# Nanobody design against an Actinomycetes NTP pyrophosphohydrolase

A tryptophan on a β-strand marked the chosen site on the target, an NTP pyrophosphohydrolase from Actinomycetes, among other aromatic, aliphatic and charged residues. All structures and binding effects described here were predicted by computation, and none was measured in the laboratory.

Target sequence: MTYFAYRVVGKTEYNGFDVPQTPQSFADDTEQRLTDPDFLEGDKRFALVVWALPEGVNHVDDVPQDSVAHGNYIQCAGSTRAMTVEIRVTAEDGSYEQYTVARKPVTDPDAWTAITWVGNRMPVQVHPEEVFTGEQAASIFRAYIEDGVIPPRELLRTLDI

Starting nanobody: EVQLLESGGGLVQPGGSLRLSCAASGRTSGIFGMAWFRQAPGKERELVSEIILIRLIDYADSVKGRFTISRDNSKNTLYLQMNSLKPEDTAVYYCNAKRIGRSGVEDYWGQGTLVTVSS

A model of the two together, with the target as the first chain:
């Protein structure tokens, strides 16, 4: 049985934690948070990260220090109205790739738009196809949580990070 | 536990540059944010710049355009490039890391590195 955890990251509040659940109920919780504009409004709370806990682990604090599990996640940043979706895949040797996800193949690689913020945070540059509403992002998160599935290669752009 | 080690501080003339480094070691799994804070004598510690979730970056208004925060590919070393330094930038600069722990978010602090901008 695989359990999951999430973290909500906010401007002054970095809480919002995790109760290991079934994959289905966890995906339902995640969708509720991604699609609630009063929760993920983009200023007080502006990001959400989900990762799978290792087999036999049902609490985030019990993840072994040398586990690569913390480097395997799906995350979003922005608000319910406009957010990025990113996936990190980390191998047991510590090598990794991080991707931004697109809703559909990018047609113009020179076309850029931005997720912007209240206050001092630098805009995040993405292609227009890489901007999600919470409802759109929720289906990607659900596939990850329930089935361990990430989008096909044509919807993934490697981040140089 | 996370240990943070700052370096790169020193004495520099107005208009000069310095590069601060912060190496994180120990239980670095679960770090989701790193930042530079500073504290001038008689003032409260203030945020200078931070990186959250790899690439969400903030700057204090007073340093925008002059300071650049960055990290290496390993995400365990944080940098602050400080250009066009002014006397009001004089402060002890602290590295901060935020990590997910058993009771929630943990804050870790380095011991600080002094930057003095003076003629």
């Amino acid at each position: 049985m695989t359990y999951f955890a999430y973290r909500v990251v906010g401007k002054t509040e970095y809480n919002g934690f995790d109760v290991p659940q079934t994959p289905q109920s966890f995906a339902d919780d995640t969708e509720q948070r991604l699609t609630d504009p009063d929760f993920l409004e983009g200023d007080k709370r502006f990001a959400l990260v989900v990762w799978a806990l290792p087999e036999g682990v049902n609490h985030v604090d019990d993840v072994p220090q040398d586990s690569v599990a913390h480097g395997n996640y799906i995350q979003c940043a922005g608000s319910t109205r406009a957010m990025t979706v990113e996936i990190r895949v980390t191998a047991e040797d510590g090598s990794y790739e991080q991707y931004t996800v697109a809703r559909k193949p990018v047609t113009d690689p020179d076309a850029w738009t931005a997720i912007t913020w209240v206050g001092n945070r630098m805009p995040v540059q993405v292609h227009p196809e890489e901007v999600f509403t919470g409802e759109q992002a929720a289906s990607i998160f659900r596939a990850y949580i329930e089935d361990g599935v990430i989008p096909p290669r044509e919807l993934l752009r490697t981040l140089d990070i | 536990e996370v240990q943070l080690l700052e370096s790169g501080g020193g004495l520099v003339q107005p208009g000069g540059s310095l590069r601060l480094s912060c190496a994180a070691s120990g239980r670095t799994s679960g770090i989701f944010g790193m930042a530079w804070f500073r504290q001038a004598p008689g003032k409260e510690r203030e945020l200078v710049s931070e990186i959250i979730l790899i690439r969400l970056i903030d700057y204090a208004d007073s340093v925008k355009g002059r300071f650049t925060i960055s990290r290496d590919n390993s995400k365990n070393t944080l940098y602050l490039q400080m250009n066009s330094l002014k006397p009001e930038d004089t402060a002890v600069y602290y590295c901060n890391a935020k990590r997910i722990g058993r009771s929630g978010v943990e804050d870790y602090w380095g011991q600080g590195t002094l930057v003095t901008v003076s003629s």

Numbering runs sequentially along each chain, without an antibody numbering scheme. Substitutions were made in the nanobody, and each design was compared with the template, the best design up to that point.

1. Together, p.Ser29Phe (CDR1) and p.Leu56Phe (CDR2) were predicted to strengthen binding. Ser29 had met only target His70, whereas the ring also reached Trp51, Leu53, Val60, Val63 and Ala69. Phe56 kept target Ala77 and Trp117, exchanging Phe46 for Glu86 and Val124. Greater hydrophobic burial probably helped, though neither substitution was isolated. This design became the template.

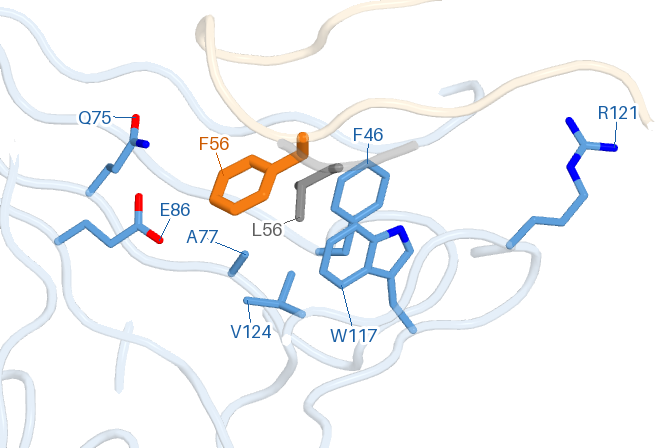
The p.Leu56Phe substitution near target Ala77, Trp117 and Val124, with the old side chain gray, the new one orange and target residues blue. Dashes in these pictures mark polar contacts in a single prediction; the text counts only contacts that most of the models share.

2. The calculation disfavored p.Phe29Trp with p.Arg99Leu (CDR3). Despite its size, Trp29 retained only target Val60 and His70, and Leu99 gave up a salt bridge to target Asp61 without finding a lasting partner. Either loss could have been responsible.

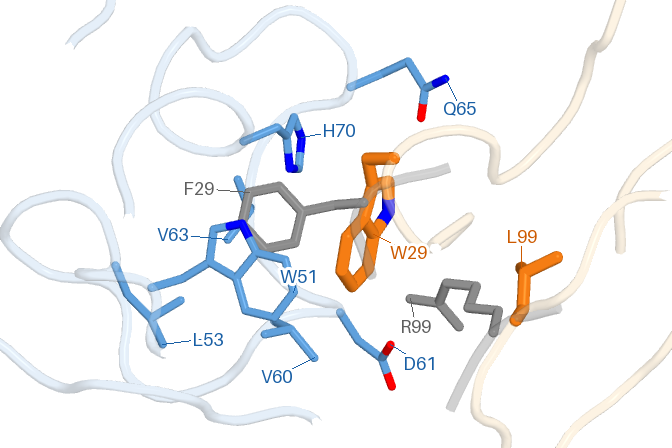
The p.Phe29Trp and p.Arg99Leu substitutions with target Trp51, Val60, Asp61 and His70.

3. Combining p.Ile54Asn (CDR2) and p.Ile100Val (CDR3) was predicted to be neutral. Position 54 largely withdrew from target Tyr73. Val100 kept the backbone hydrogen bond to target Arg7 but lost Tyr14 and Asn15, suggesting that the lost contacts contributed little. The template was kept.

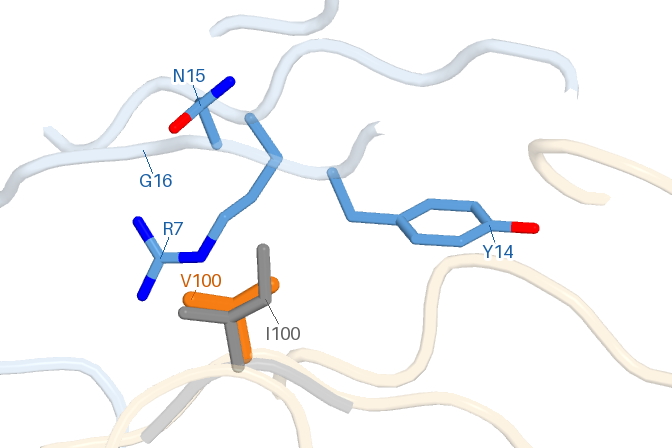
The p.Ile100Val substitution beside target Arg7, Tyr14 and Asn15.

4. In CDR3, p.Gly101Arg was predicted to be deleterious. Glycine had only grazed target His59 and Asp61, and arginine formed a salt bridge with the latter. However, nanobody Ile52 and Leu53 lost target Val9 and Val49, so the new ion pair may have come at the expense of CDR2 packing.

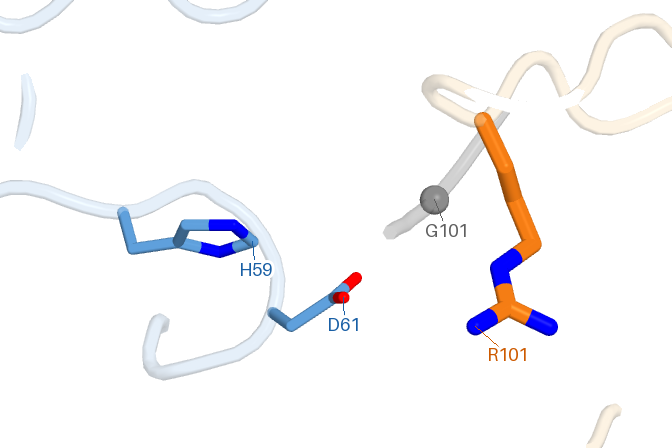
The p.Gly101Arg substitution beside target His59 and Asp61.

5. The combination of p.Phe29Thr, p.Gly30Tyr and p.Ile54Asn was favored by the calculation. Thr29 retained only target His70, while Tyr30, replacing a glycine that had scarcely reached Trp51, lay against target Trp51, Val60, Val63 and His70. Asn54 only brushed target Tyr73. The CDR1 ring had in effect moved along one position, perhaps fitting the hydrophobic patch better. All three substitutions entered the template.

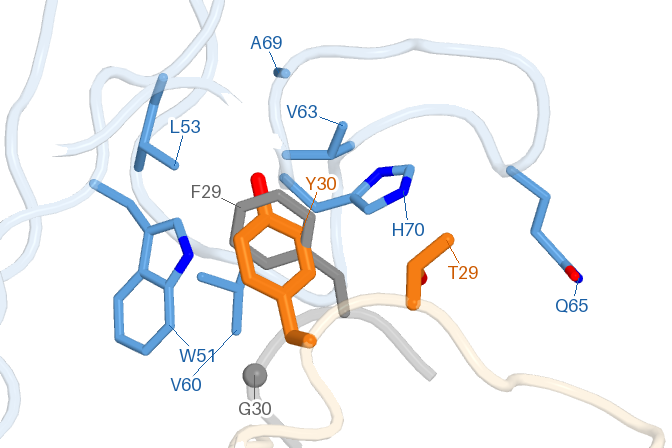
The p.Phe29Thr and p.Gly30Tyr substitutions with target Trp51, Val60, Val63 and His70.

6. A design carrying p.Tyr30Trp, p.Arg55Trp and p.Phe56Arg was predicted to weaken binding greatly. Trp30 added target Leu53 and Ala69 to the tyrosine's contacts. In CDR2, however, Trp55 lost the salt bridge to target Glu86 and the contact with Ile161, and Arg56 left target Ala77, Trp117 and Val124. The CDR2 changes seemed the likelier cause, since they removed an ion pair and put charge at a nonpolar surface.

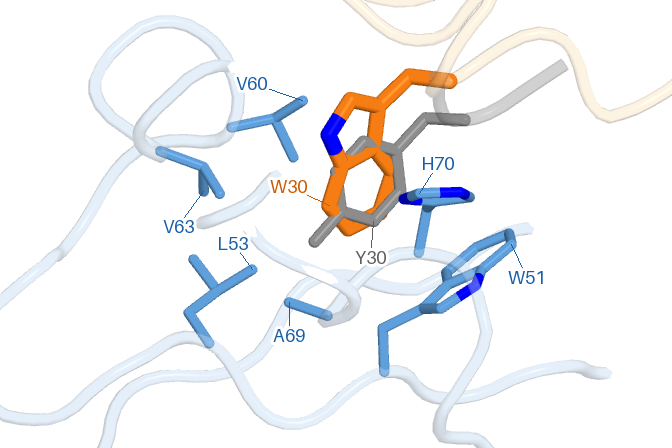
The p.Tyr30Trp substitution among target Trp51, Leu53, Val60, Ala69 and His70.

7. The calculation strongly disfavored p.Phe32Asp (CDR1), p.Arg55Ile and p.Lys98Leu (CDR3) together. Asp32 traded target Val8 and Tyr14 for a salt bridge to Arg7. Ile55 could not pair with target Glu86, and Leu98 retreated from target Tyr14. Losing the Glu86 bridge was again a plausible cause, but this design could not separate the three effects.

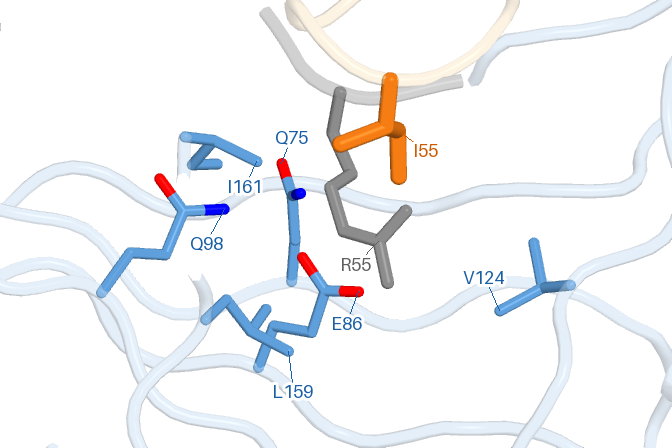
The p.Arg55Ile substitution near target Gln75, Glu86 and Ile161.

8. Pairing p.Tyr30Ala with p.Phe56Tyr was predicted to be deleterious. Ala30 held none of the tyrosine's contacts, while Tyr56 met target Ala77, Trp117 and Val124 just as phenylalanine had. The uncovered patch around target Trp51 was the more evident loss, though the added hydroxyl may also have cost something.

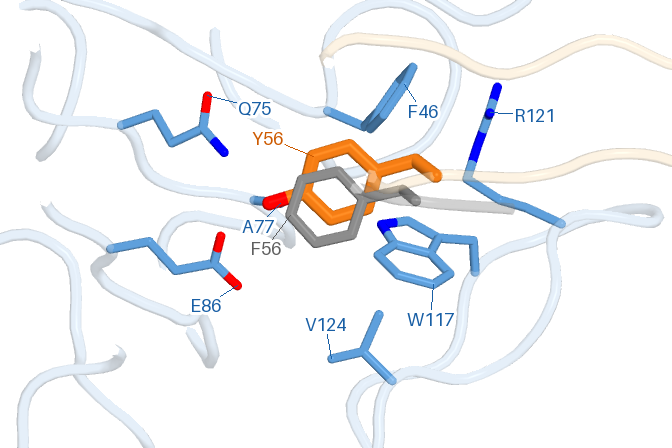
The p.Phe56Tyr substitution near target Ala77, Trp117 and Val124.

9. On its own, p.Tyr30Gly was predicted to weaken binding. Glycine made only glancing contact with target Arg7 and Val60, and nanobody Phe32 and Ile100 also lost target Trp51. This isolated the value of Tyr30, which appeared both to cover the patch and to support other nanobody residues there.

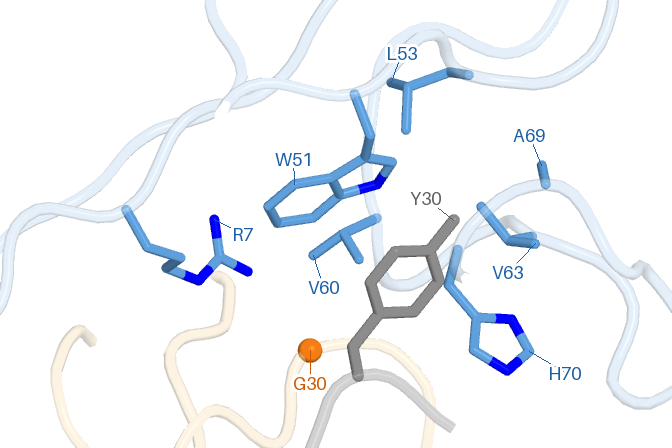
The p.Tyr30Gly substitution with target Arg7, Trp51, Val60 and His70.

10. The predicted effect of p.Phe56Leu with p.Tyr59Phe (CDR2) was neutral. Leu56 kept target Ala77 and Trp117 and swapped Val124 for Phe46. Phe59 stayed against target Met122 but lost a backbone hydrogen bond to Arg121. Position 56 apparently accepted either hydrophobic residue, and the template stayed as it was.

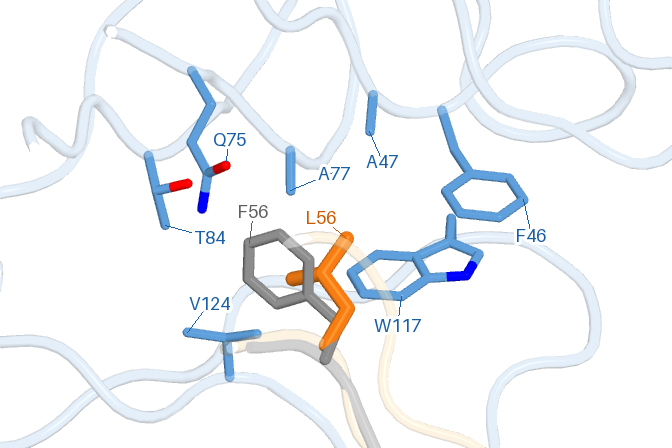
The p.Phe56Leu substitution near target Phe46, Ala77, Trp117 and Val124.

11. Tried alone, p.Phe32Asp was predicted to be beneficial. The ring's contacts with target Val8, Tyr14 and Trp51 gave way to a salt bridge with Arg7, and nanobody Ile52 regained target Phe46. Charge pairing probably outweighed the lost packing, which pointed to the substitutions at 55 and 98 as the source of the decline in design 7. Asp32 joined the template.

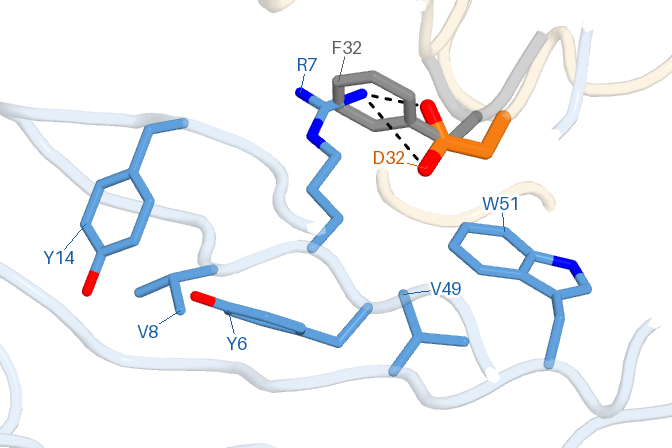
The p.Phe32Asp substitution with target Arg7, Val8, Tyr14 and Trp51.

12. Together, p.Tyr30Arg, p.Ile57Leu (CDR2) and p.Ile100Thr were disfavored by the calculation. Arg30 hydrogen-bonded to target His70 and kept Trp51 and Val60, but lost Val63. Leu57 made fuller contact with target Met122, and Thr100 added a backbone hydrogen bond to target Arg7. Nanobody Asp58 lost its hold on target Asn120 and Arg121. A charged side chain may have suited the hydrophobic patch poorly, but no single cause was established.

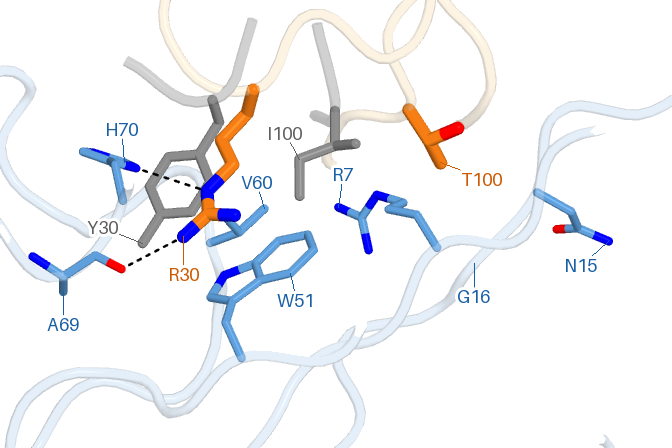
The p.Tyr30Arg and p.Ile100Thr substitutions with target Arg7, Trp51, Val60 and His70.

13. In CDR3, p.Arg102Trp was predicted to be neutral. Tryptophan lost the salt bridge to target Asp62, kept His59, and both rested against and hydrogen-bonded to Asp61. Its broad ring may have compensated for the missing charge. The template retained Arg102.

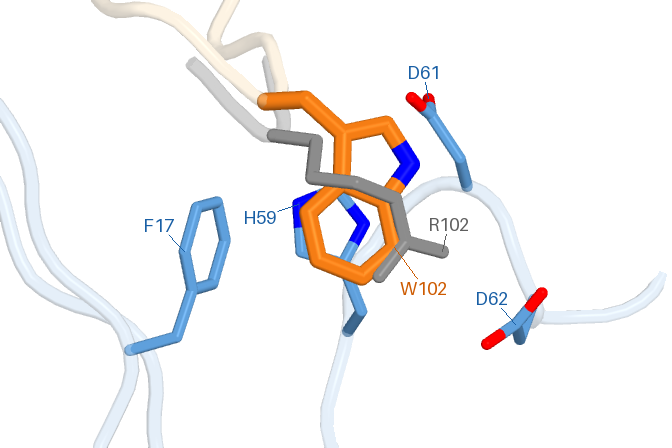
The p.Arg102Trp substitution beside target His59, Asp61 and Asp62.

14. The calculation found little difference with p.Ile52Leu in CDR2. Leucine preserved the contacts with target Val9 and Phe46 and added Tyr14. The similarly nonpolar isomers seemed interchangeable here, and Ile52 was kept.

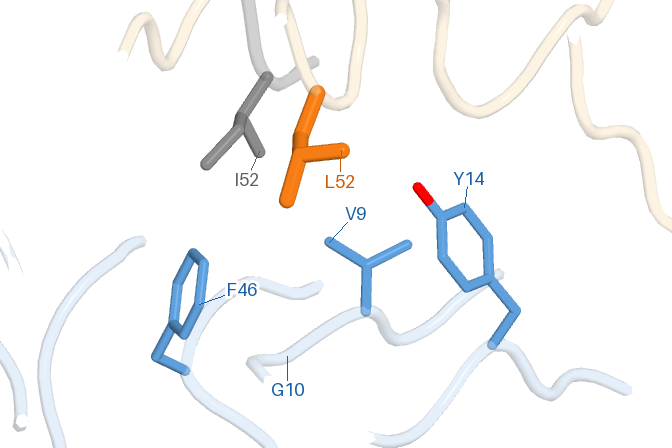
The p.Ile52Leu substitution near target Val9, Tyr14 and Phe46.

15. Weaker binding was predicted for p.Thr29Ser with p.Arg102Ser. Ser29 only skimmed target Gln65 and His70. Ser102 hydrogen-bonded to target Asp61 but lost His59 and the salt bridge to Asp62. Both smaller side chains gave up contact, so either may have contributed.

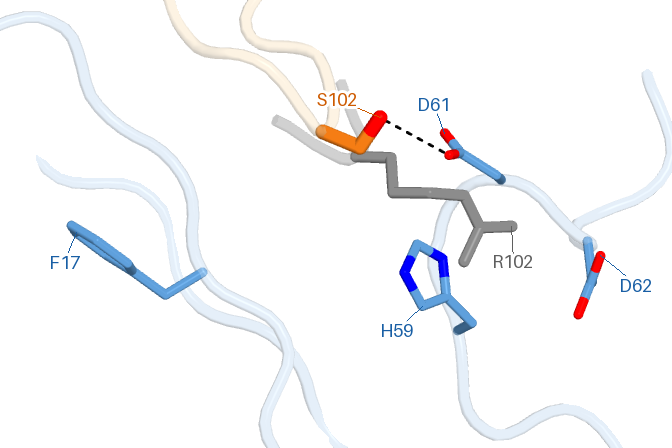
The p.Arg102Ser substitution beside target His59, Asp61 and Asp62.

Design 11 was the best overall. It differed from the start by p.Ser29Thr, p.Gly30Tyr, p.Phe32Asp, p.Ile54Asn and p.Leu56Phe, and was predicted to bind far better, with a confidently modelled interface.

Final nanobody: EVQLLESGGGLVQPGGSLRLSCAASGRTTYIDGMAWFRQAPGKERELVSEIILNRFIDYADSVKGRFTISRDNSKNTLYLQMNSLKPEDTAVYYCNAKRIGRSGVEDYWGQGTLVTVSS

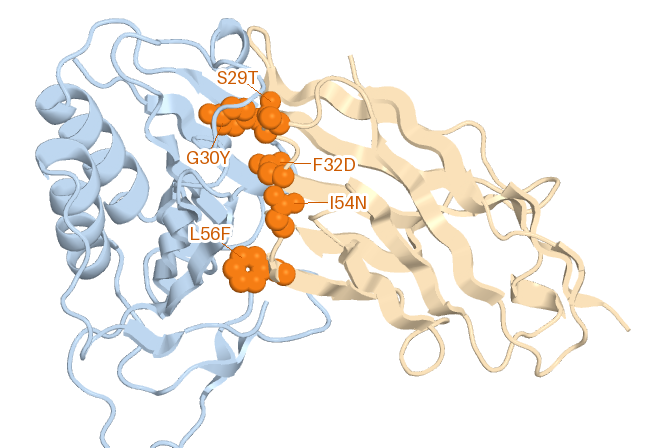
The final complex, with the target pale blue, the nanobody pale orange and side chains differing from the start as orange spheres.

For this target, the predictions favored a CDR1 ring over target Trp51, Val60, Val63 and His70, best supplied by Tyr30, and an aspartate at 32 facing target Arg7. In CDR2, they favored aliphatic residues at 52 near target Val9 and Phe46, and phenylalanine or leucine at 56 against target Ala77 and Trp117. Arg55, paired with target Glu86, appeared worth keeping, although it was never changed alone. In CDR3, position 102 accepted arginine or tryptophan beside target His59 and Asp61.

The calculation disfavored stripping the side chain from position 30 or placing arginine at 101. With less certainty, since other substitutions came with them, it also disfavored arginine at 30 or 56, nonpolar residues at 55, 98 or 99, and serine at 102. A new salt bridge alone did not ensure a predicted gain: it accompanied improvement at 32 and decline at 101.